Researcher: The target is cytidine deaminase from Actinomycetota, possibly a single domain of it: MKRVSENEKLQILAKSTAIRLERSQGAAVRDLTGRTYVATNVSLPSLTLDALEATLAAAISSGASGIEAFSIWGEPASARALTAMNEFAPQAEQV

The starting nanobody is: EVQLAESGGGLVEPGGSLRLSCAASGRTSSILLMGWGRQAPGKQRELVATISSEGDSVYVDSVKGRFTISRDNAKNTVYLQMNSLKPEDTAVYYCNAHVLIGPHEPGDSWGQGTQVTVSS

Modelled complex:
């Protein structure tokens, strides 16, 4: 599969996920097997996750062994989210 | 589950046009993207075009300017207008829906495919 088209698809997924749920931020990640995961930000008094953090949690807890690429739509990823991405998948490409 | 029904394939001369249609049924509220892939003999399936319900579209470079994807959200139907067809476009074209399988994991659903043959 051509990487450019798959990266653009990831960008659209991040946006569509946020728009569908009327949220300020969306994220999409593609793992090393080509599986994709999406999430929006979470904003509770006792649990605040940006979209990338929520998406990483879903991928990791579903057994992903690494991330090939990720995309964020809307508000930028937090420093905490980017640190977590680097811990799990230091070679992941932001697209 | 999502079911996809394609139509519109056929034989056409170089330079000609075809319009593919695909209607989705079943659990359509879980569809994030609809689109088309194609597989030529001896090659891997490649994404051709995809479109969101918001109208954002992406094309593989080889079809940009010649193919146009559009979507009718009320009918859950996607169309691929293929113009200026070349022999290199010969392939089985598969309708694609990128659906949410679990709460956070989208996956692909594919139709049965429709043959497009471009030859003189």
């Amino acid at each position: 599969m051509k990487r450019v088209s798959e990266n653009e698809k990831l960008q659209i997924l991040a946006k569509s996920t946020a728009i569908r749920l009327e949220r300020s931020q969306g994220a999409a990640v593609r793992d090393l097997t080509g599986r994709t995961y999406v999430a929006t930000n979470v904003s509770l008094p006792s649990l605040t996750l940006d979209a990338l953090e929520a998406t990483l949690a879903a991928a990791i807890s579903s057994g992903a062994s690494g991330i090939e690429a990720f995309s964020i739509w809307g508000e930028p990823a937090s420093a905490r989210a980017l640190t977590a991405m680097n811990e799990f998948a230091p070679q992941a490409e932001q697209v | 589950e999502v079911q996809l029904a394609e139509s519109g394939g056929g034989l056409v001369e170089p330079g000609g046009s075809l319009r593919l249609s695909c209607a989705a049924s079943g659990r359509t509220s879980s569809i994030l993207l609809m689109g088309w892939g194609r597989q030529a003999p001896g090659k891997q399936r490649e994404l051709v075009a995809t479109i969101s319900s918001e109208g954002d579209s992406v094309y593989v470079d080889s079809v940009k300017g010649r193919f146009t994807i559009s979507r009718d959200n009320a009918k859950n139907t996607v169309y691929l207008q293929m113009n200026s067809l070349k022999p290199e476009d010969t392939a089985v074209y598969y309708c694609n829906a990128h659906v949410l399988i679990g709460p956070h994991e989208p996956g692909d659903s594919w139709g049965q495919g429709t043959q497009v043959t471009v030859s003189s």

Where does it sit?

Modeller: Against a helical stretch of the target from S5 to R20, strand residues R35 to A39, and helical A58. Numbering is sequential along each chain, with no antibody scheme. All structures and outcomes here are computed predictions, untested by experiment.

Researcher: The first step is S53A in the nanobody's CDR2, where serine has no steady target contact.

Modeller: Affinity is expected to stay about the same, so the start remains the baseline. Alanine makes no steady contact either, though binder H104 loses its contacts with target V38 and A58.

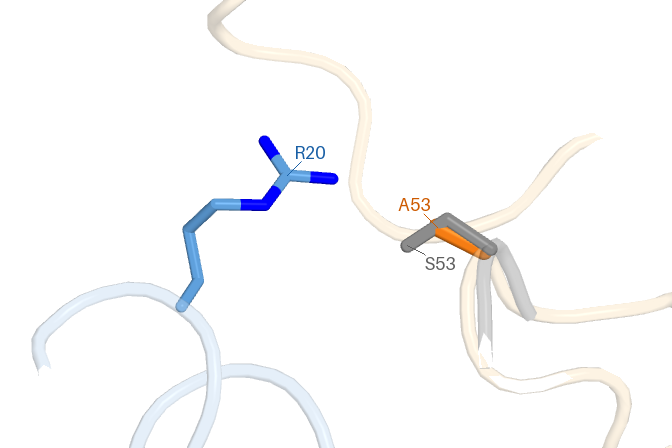
S53A near target R20, with the old side chain gray, the new one orange and target residues blue. Dashes in these pictures mark polar contacts in a single prediction; only those that persist from model to model count as bonds in the text.

Researcher: What about D56S/E105D? In CDR2, D56 lies against target I12 and salt-bridges to K15. In CDR3, E105 touches target Y37 and salt-bridges to R35.

Modeller: That is expected to reduce affinity and is dropped. No reliable pose emerges. Removing one charge or shortening the other's reach could be responsible.

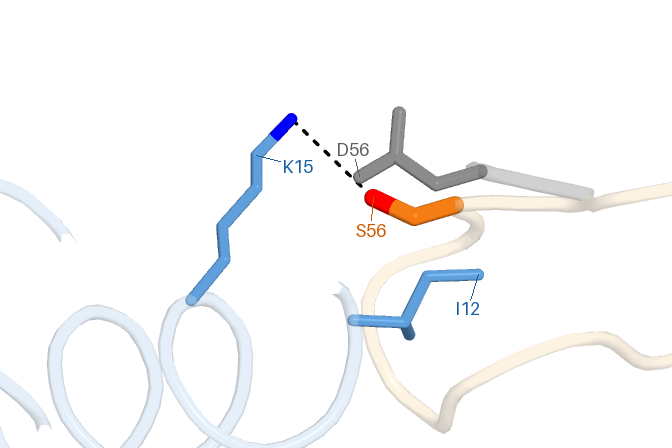
D56S with target I12 and K15.

Researcher: And H98E in CDR3? Histidine hydrogen-bonds to target K9 and T36 and rests against K9 and L13.

Modeller: It is expected to enhance affinity and becomes the baseline. Glutamate still touches K9 and L13 and forms a salt bridge with K9, which probably outweighs the lost hydrogen bond to T36.

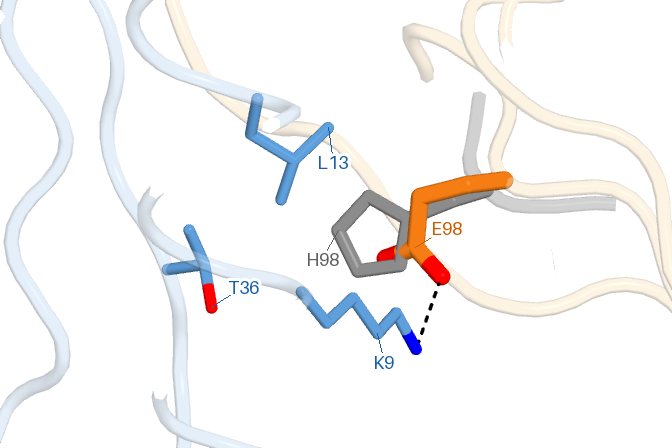
H98E with target K9, L13 and T36.

Researcher: Next is L33S/D108E. L33 in CDR1 nestles against target K9, I12 and L13, while D108 in CDR3 salt-bridges to K9.

Modeller: This is expected to be a much weaker binder, with no dependable pose, and is discarded. Small, polar serine would leave a hydrophobic patch uncovered, but the two effects cannot be separated.

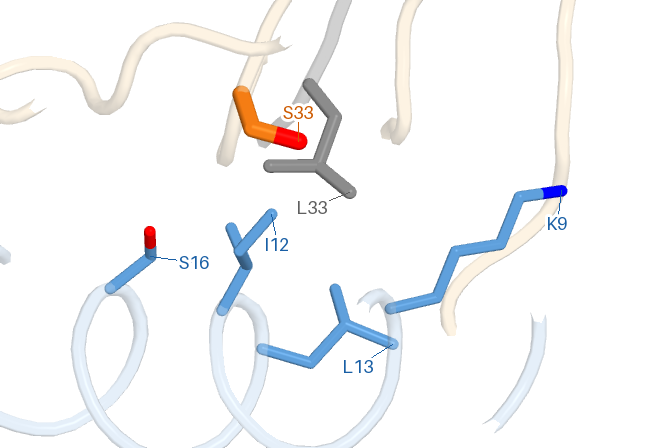
L33S with target K9, I12, L13 and S16.

Researcher: How about E98D/E105Q? E98 touches target L13 and pairs with K9, and E105 pairs with target R35.

Modeller: The pair is expected to reduce affinity, so both glutamates stay. The shorter D98 keeps the salt bridge but loses the packing, while neutral Q105 only grazes target R35, T36 and Y37. Either loss might matter.

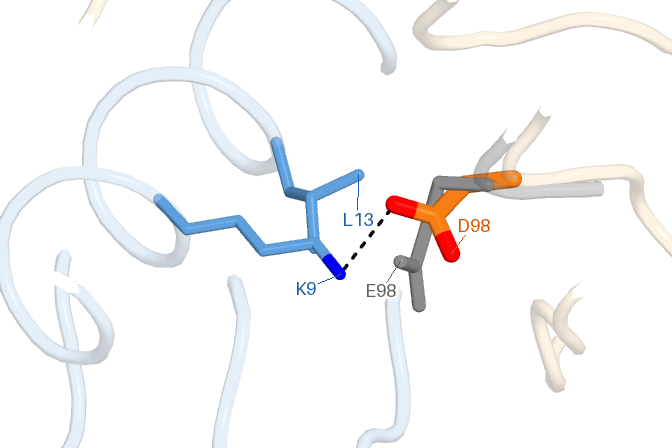
E98D with target K9 and L13.

Researcher: What does E54K do in CDR2? Glutamate hydrogen-bonds to target S16 and touches I19.

Modeller: It is expected to reduce affinity sharply and is not kept. The pose becomes uncertain. Lysine cannot accept a hydrogen bond with its side chain, and probably meets repulsion from target K15 and R20.

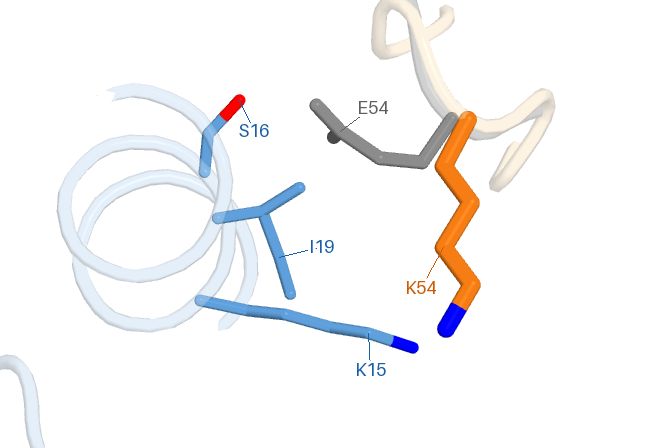
E54K with target K15, S16 and I19.

Researcher: Consider S57K/H104M. S57 in CDR2 just brushes target I12. H104 in CDR3 hydrogen-bonds to the backbone of target V38 and touches A58.

Modeller: Expected affinity is essentially unchanged, and the baseline stands. K57 remains peripheral. M104 keeps the backbone-to-backbone bond with V38 and contacts target A39 and A58, suggesting histidine is replaceable.

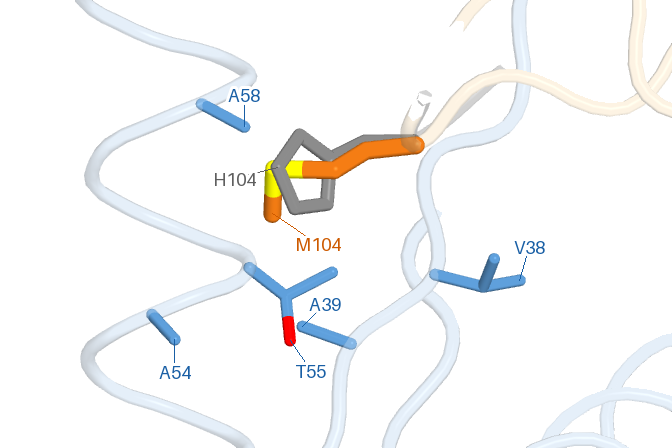
H104M with target V38, A39 and A58.

Researcher: And S57Q alone, at that glancing contact with target I12?

Modeller: It is expected to bind about as well, so serine stays. Glutamine also only skims I12, so this position seems to contribute little.

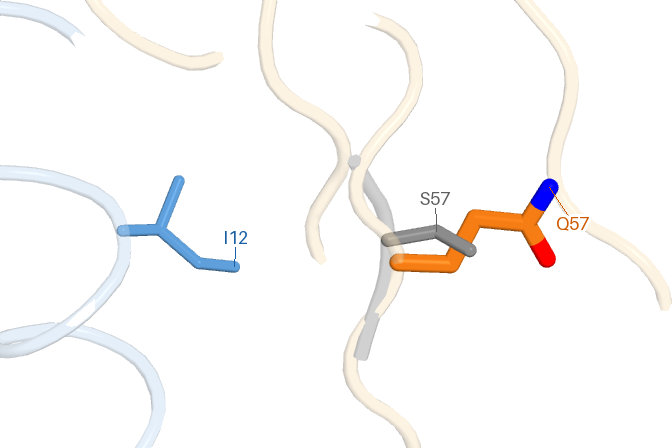
S57Q with target I12.

Researcher: What of L32R in CDR1, where leucine leans on target L13?

Modeller: A much weaker binder is expected, and leucine is retained. There is no trustworthy pose, but a positive charge plausibly suits neither hydrophobic L13 nor nearby target R20.

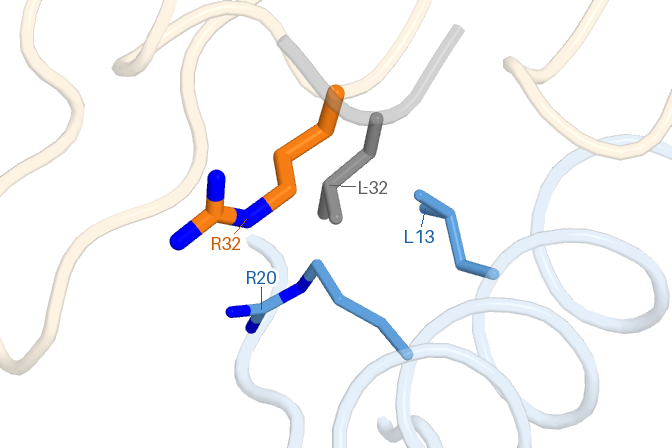
L32R with target L13 and R20.

Researcher: Now P106V in CDR3. Proline sits against target T36 and V38.

Modeller: This is expected to enhance affinity greatly and becomes the baseline. Valine keeps that packing and forms a backbone-to-backbone hydrogen bond with T36. Unlike proline, it has a backbone NH to donate, which probably helps the loop pair with the strand. The gain comes even though binder E105 and D108 lose their salt bridges.

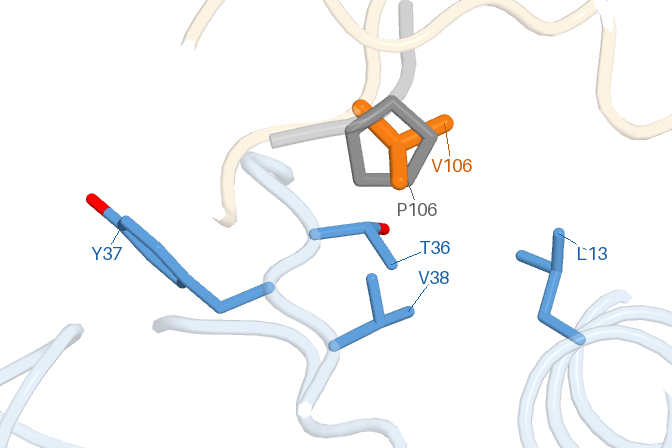
P106V with target L13, T36, Y37 and V38.

Researcher: What about L32D? In this baseline, leucine touches target L13 and R20.

Modeller: It is expected to be a weaker binder and is set aside. Aspartate still touches L13 and hydrogen-bonds to target S16, but binder E54 loses its own bond there, and no salt bridge forms with R20. The position appears to prefer a nonpolar side chain.

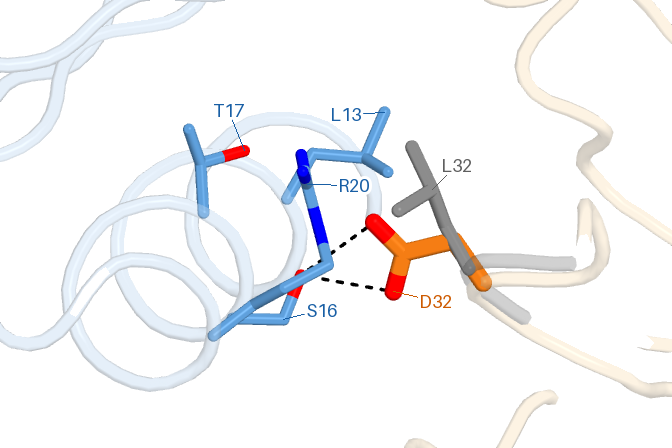
L32D with target L13, S16, T17 and R20.

Researcher: And T50D in CDR2, where threonine rests against target K9?

Modeller: That is expected to reduce affinity, so threonine stays. Aspartate adds a salt bridge to K9, so the contacts do not explain the loss. Burying another acid near binder E98 may be costly.

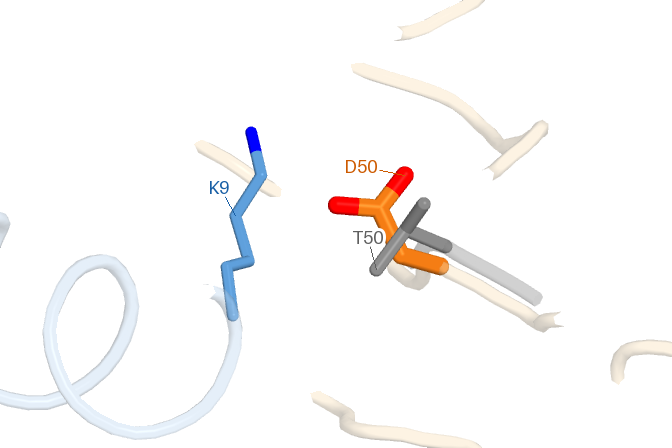
T50D with target K9.

Researcher: How does L32M fare, replacing the leucine against target L13 and R20?

Modeller: Comparable affinity is expected, and the baseline holds. Methionine touches target L13, S16 and T17, consistent with a flexible hydrophobic residue doing leucine's job.

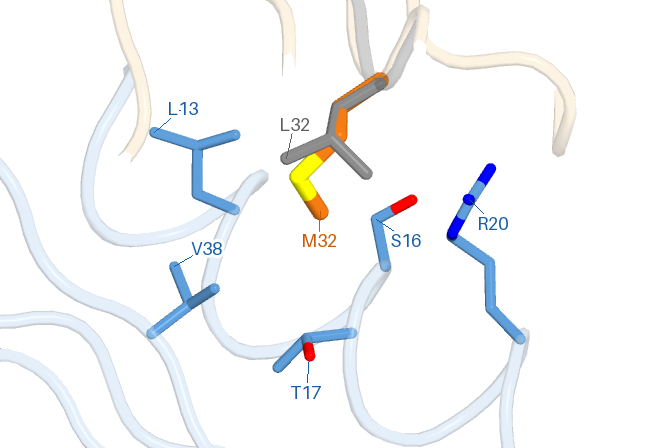
L32M with target L13, S16, T17 and R20.

Researcher: Take D56Y. Aspartate contacts target I12 and salt-bridges to K15.

Modeller: A weaker binder is expected, so it is not adopted. Tyrosine covers target I12, K15 and I19, but the extra surface apparently cannot make up for the lost charge pair.

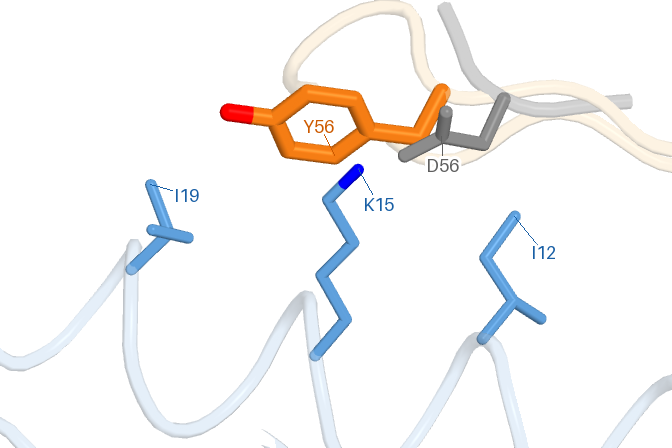
D56Y with target I12, K15 and I19.

Researcher: What about V58Y in the binder's CDR2? Valine touches target E8 and I12.

Modeller: Expected affinity hardly moves, and valine stays. Tyrosine touches only E8, while binder N96 and D108 gain polar contacts with target K9, perhaps offsetting the lost packing on I12.

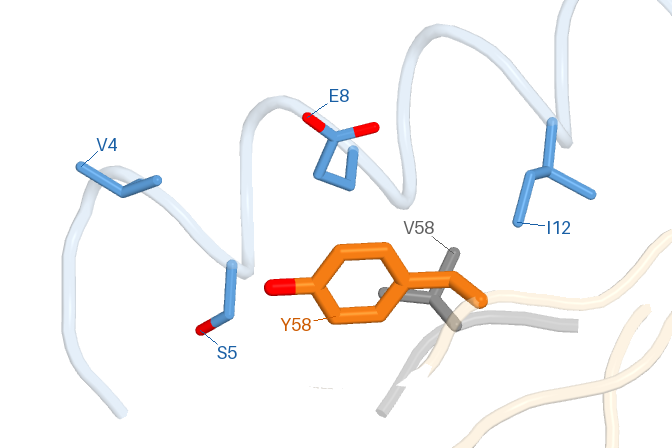
V58Y with target S5, E8 and I12.

Researcher: And V58I/V99R? V58 lies against target E8 and I12, while V99 in CDR3 has no steady contact.

Modeller: Together they are expected to enhance affinity, and both enter the baseline. Isoleucine reaches target K9 as well as E8 and I12, while R99 makes no steady contact. Fuller packing is a plausible reason, but neither mutation is isolated.

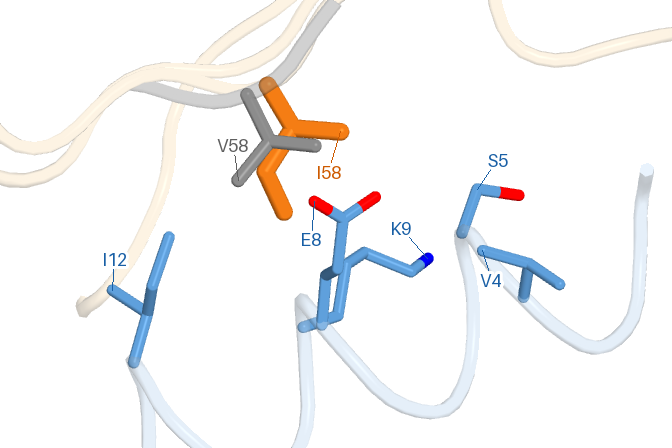
V58I with target E8, K9 and I12.

Researcher: Then L32R/I58G? L32 touches target L13, and I58 covers target E8, K9 and I12.

Modeller: This is expected to be a weaker binder and is left behind. R32 sits against the like charge of target R20, and glycine scarcely reaches E8 or I12. Repulsion and lost packing may both contribute.

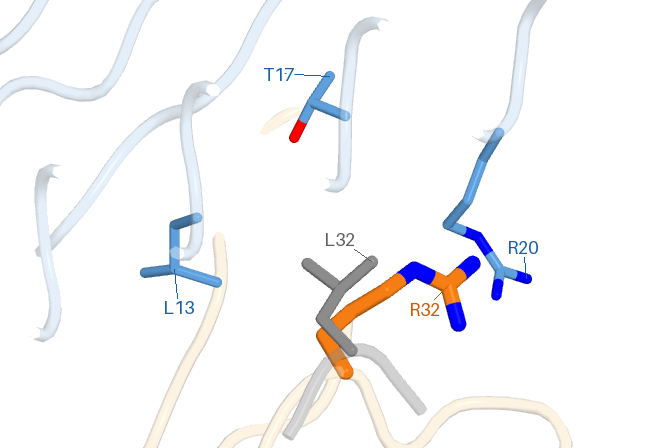
L32R with target L13, T17 and R20.

Researcher: What about L33W, where leucine fits against target K9, I12 and L13?

Modeller: It is expected to reduce affinity severely and is rejected. Tryptophan touches only L13, while binder E54 loses its contacts with target S16 and I19, and D56 its packing against K15. The ring is probably too bulky, displacing CDR2.

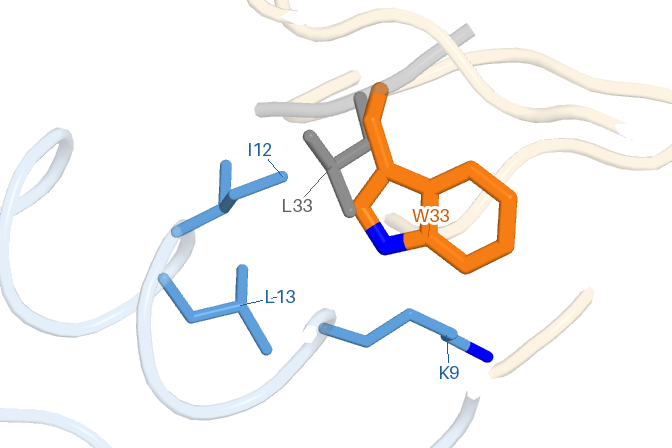
L33W with target K9, I12 and L13.

Researcher: Which design comes out best overall?

Modeller: The one carrying V58I/H98E/V99R/P106V. It is expected to be a much stronger binder than the start, with a confidently predicted interface.

Its sequence is: EVQLAESGGGLVEPGGSLRLSCAASGRTSSILLMGWGRQAPGKQRELVATISSEGDSIYVDSVKGRFTISRDNAKNTVYLQMNSLKPEDTAVYYCNAERLIGPHEVGDSWGQGTQVTVSS

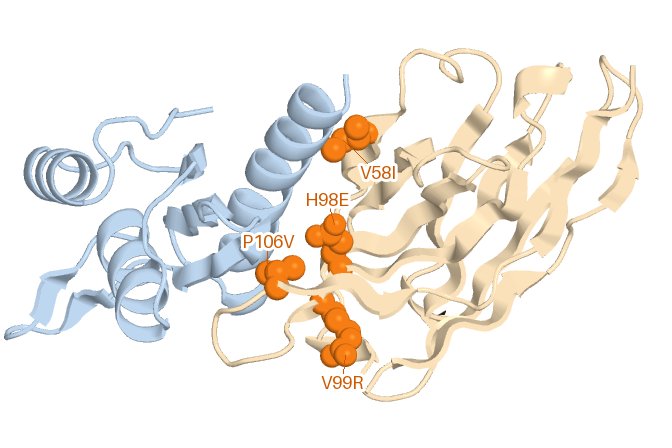
The final complex, with the target pale blue, the binder pale orange and side chains that differ from the start as orange spheres.

Researcher: So what does this target want from a binder?

Modeller: The predictions favor moderately sized hydrophobic side chains over target K9, I12 and L13: leucine at binder 33, leucine or methionine at 32, and isoleucine at 58, though that arrives together with R99. They favor acids at binder 54, 56 and 98, facing target S16, K15 and K9 respectively. Along the target strand, they favor backbone hydrogen bonds from binder 104 to V38 and from 106 to T36, with valine rather than proline at 106.

Binder positions 53 and 57 look tolerant, and the salt bridges from 105 and 108 seem dispensable. The predictions argue against either charge at 32, a bulky ring and probably a small polar residue at 33, lysine at 54, giving up the acid at 56, and an extra acid at 50, even though it forms a salt bridge.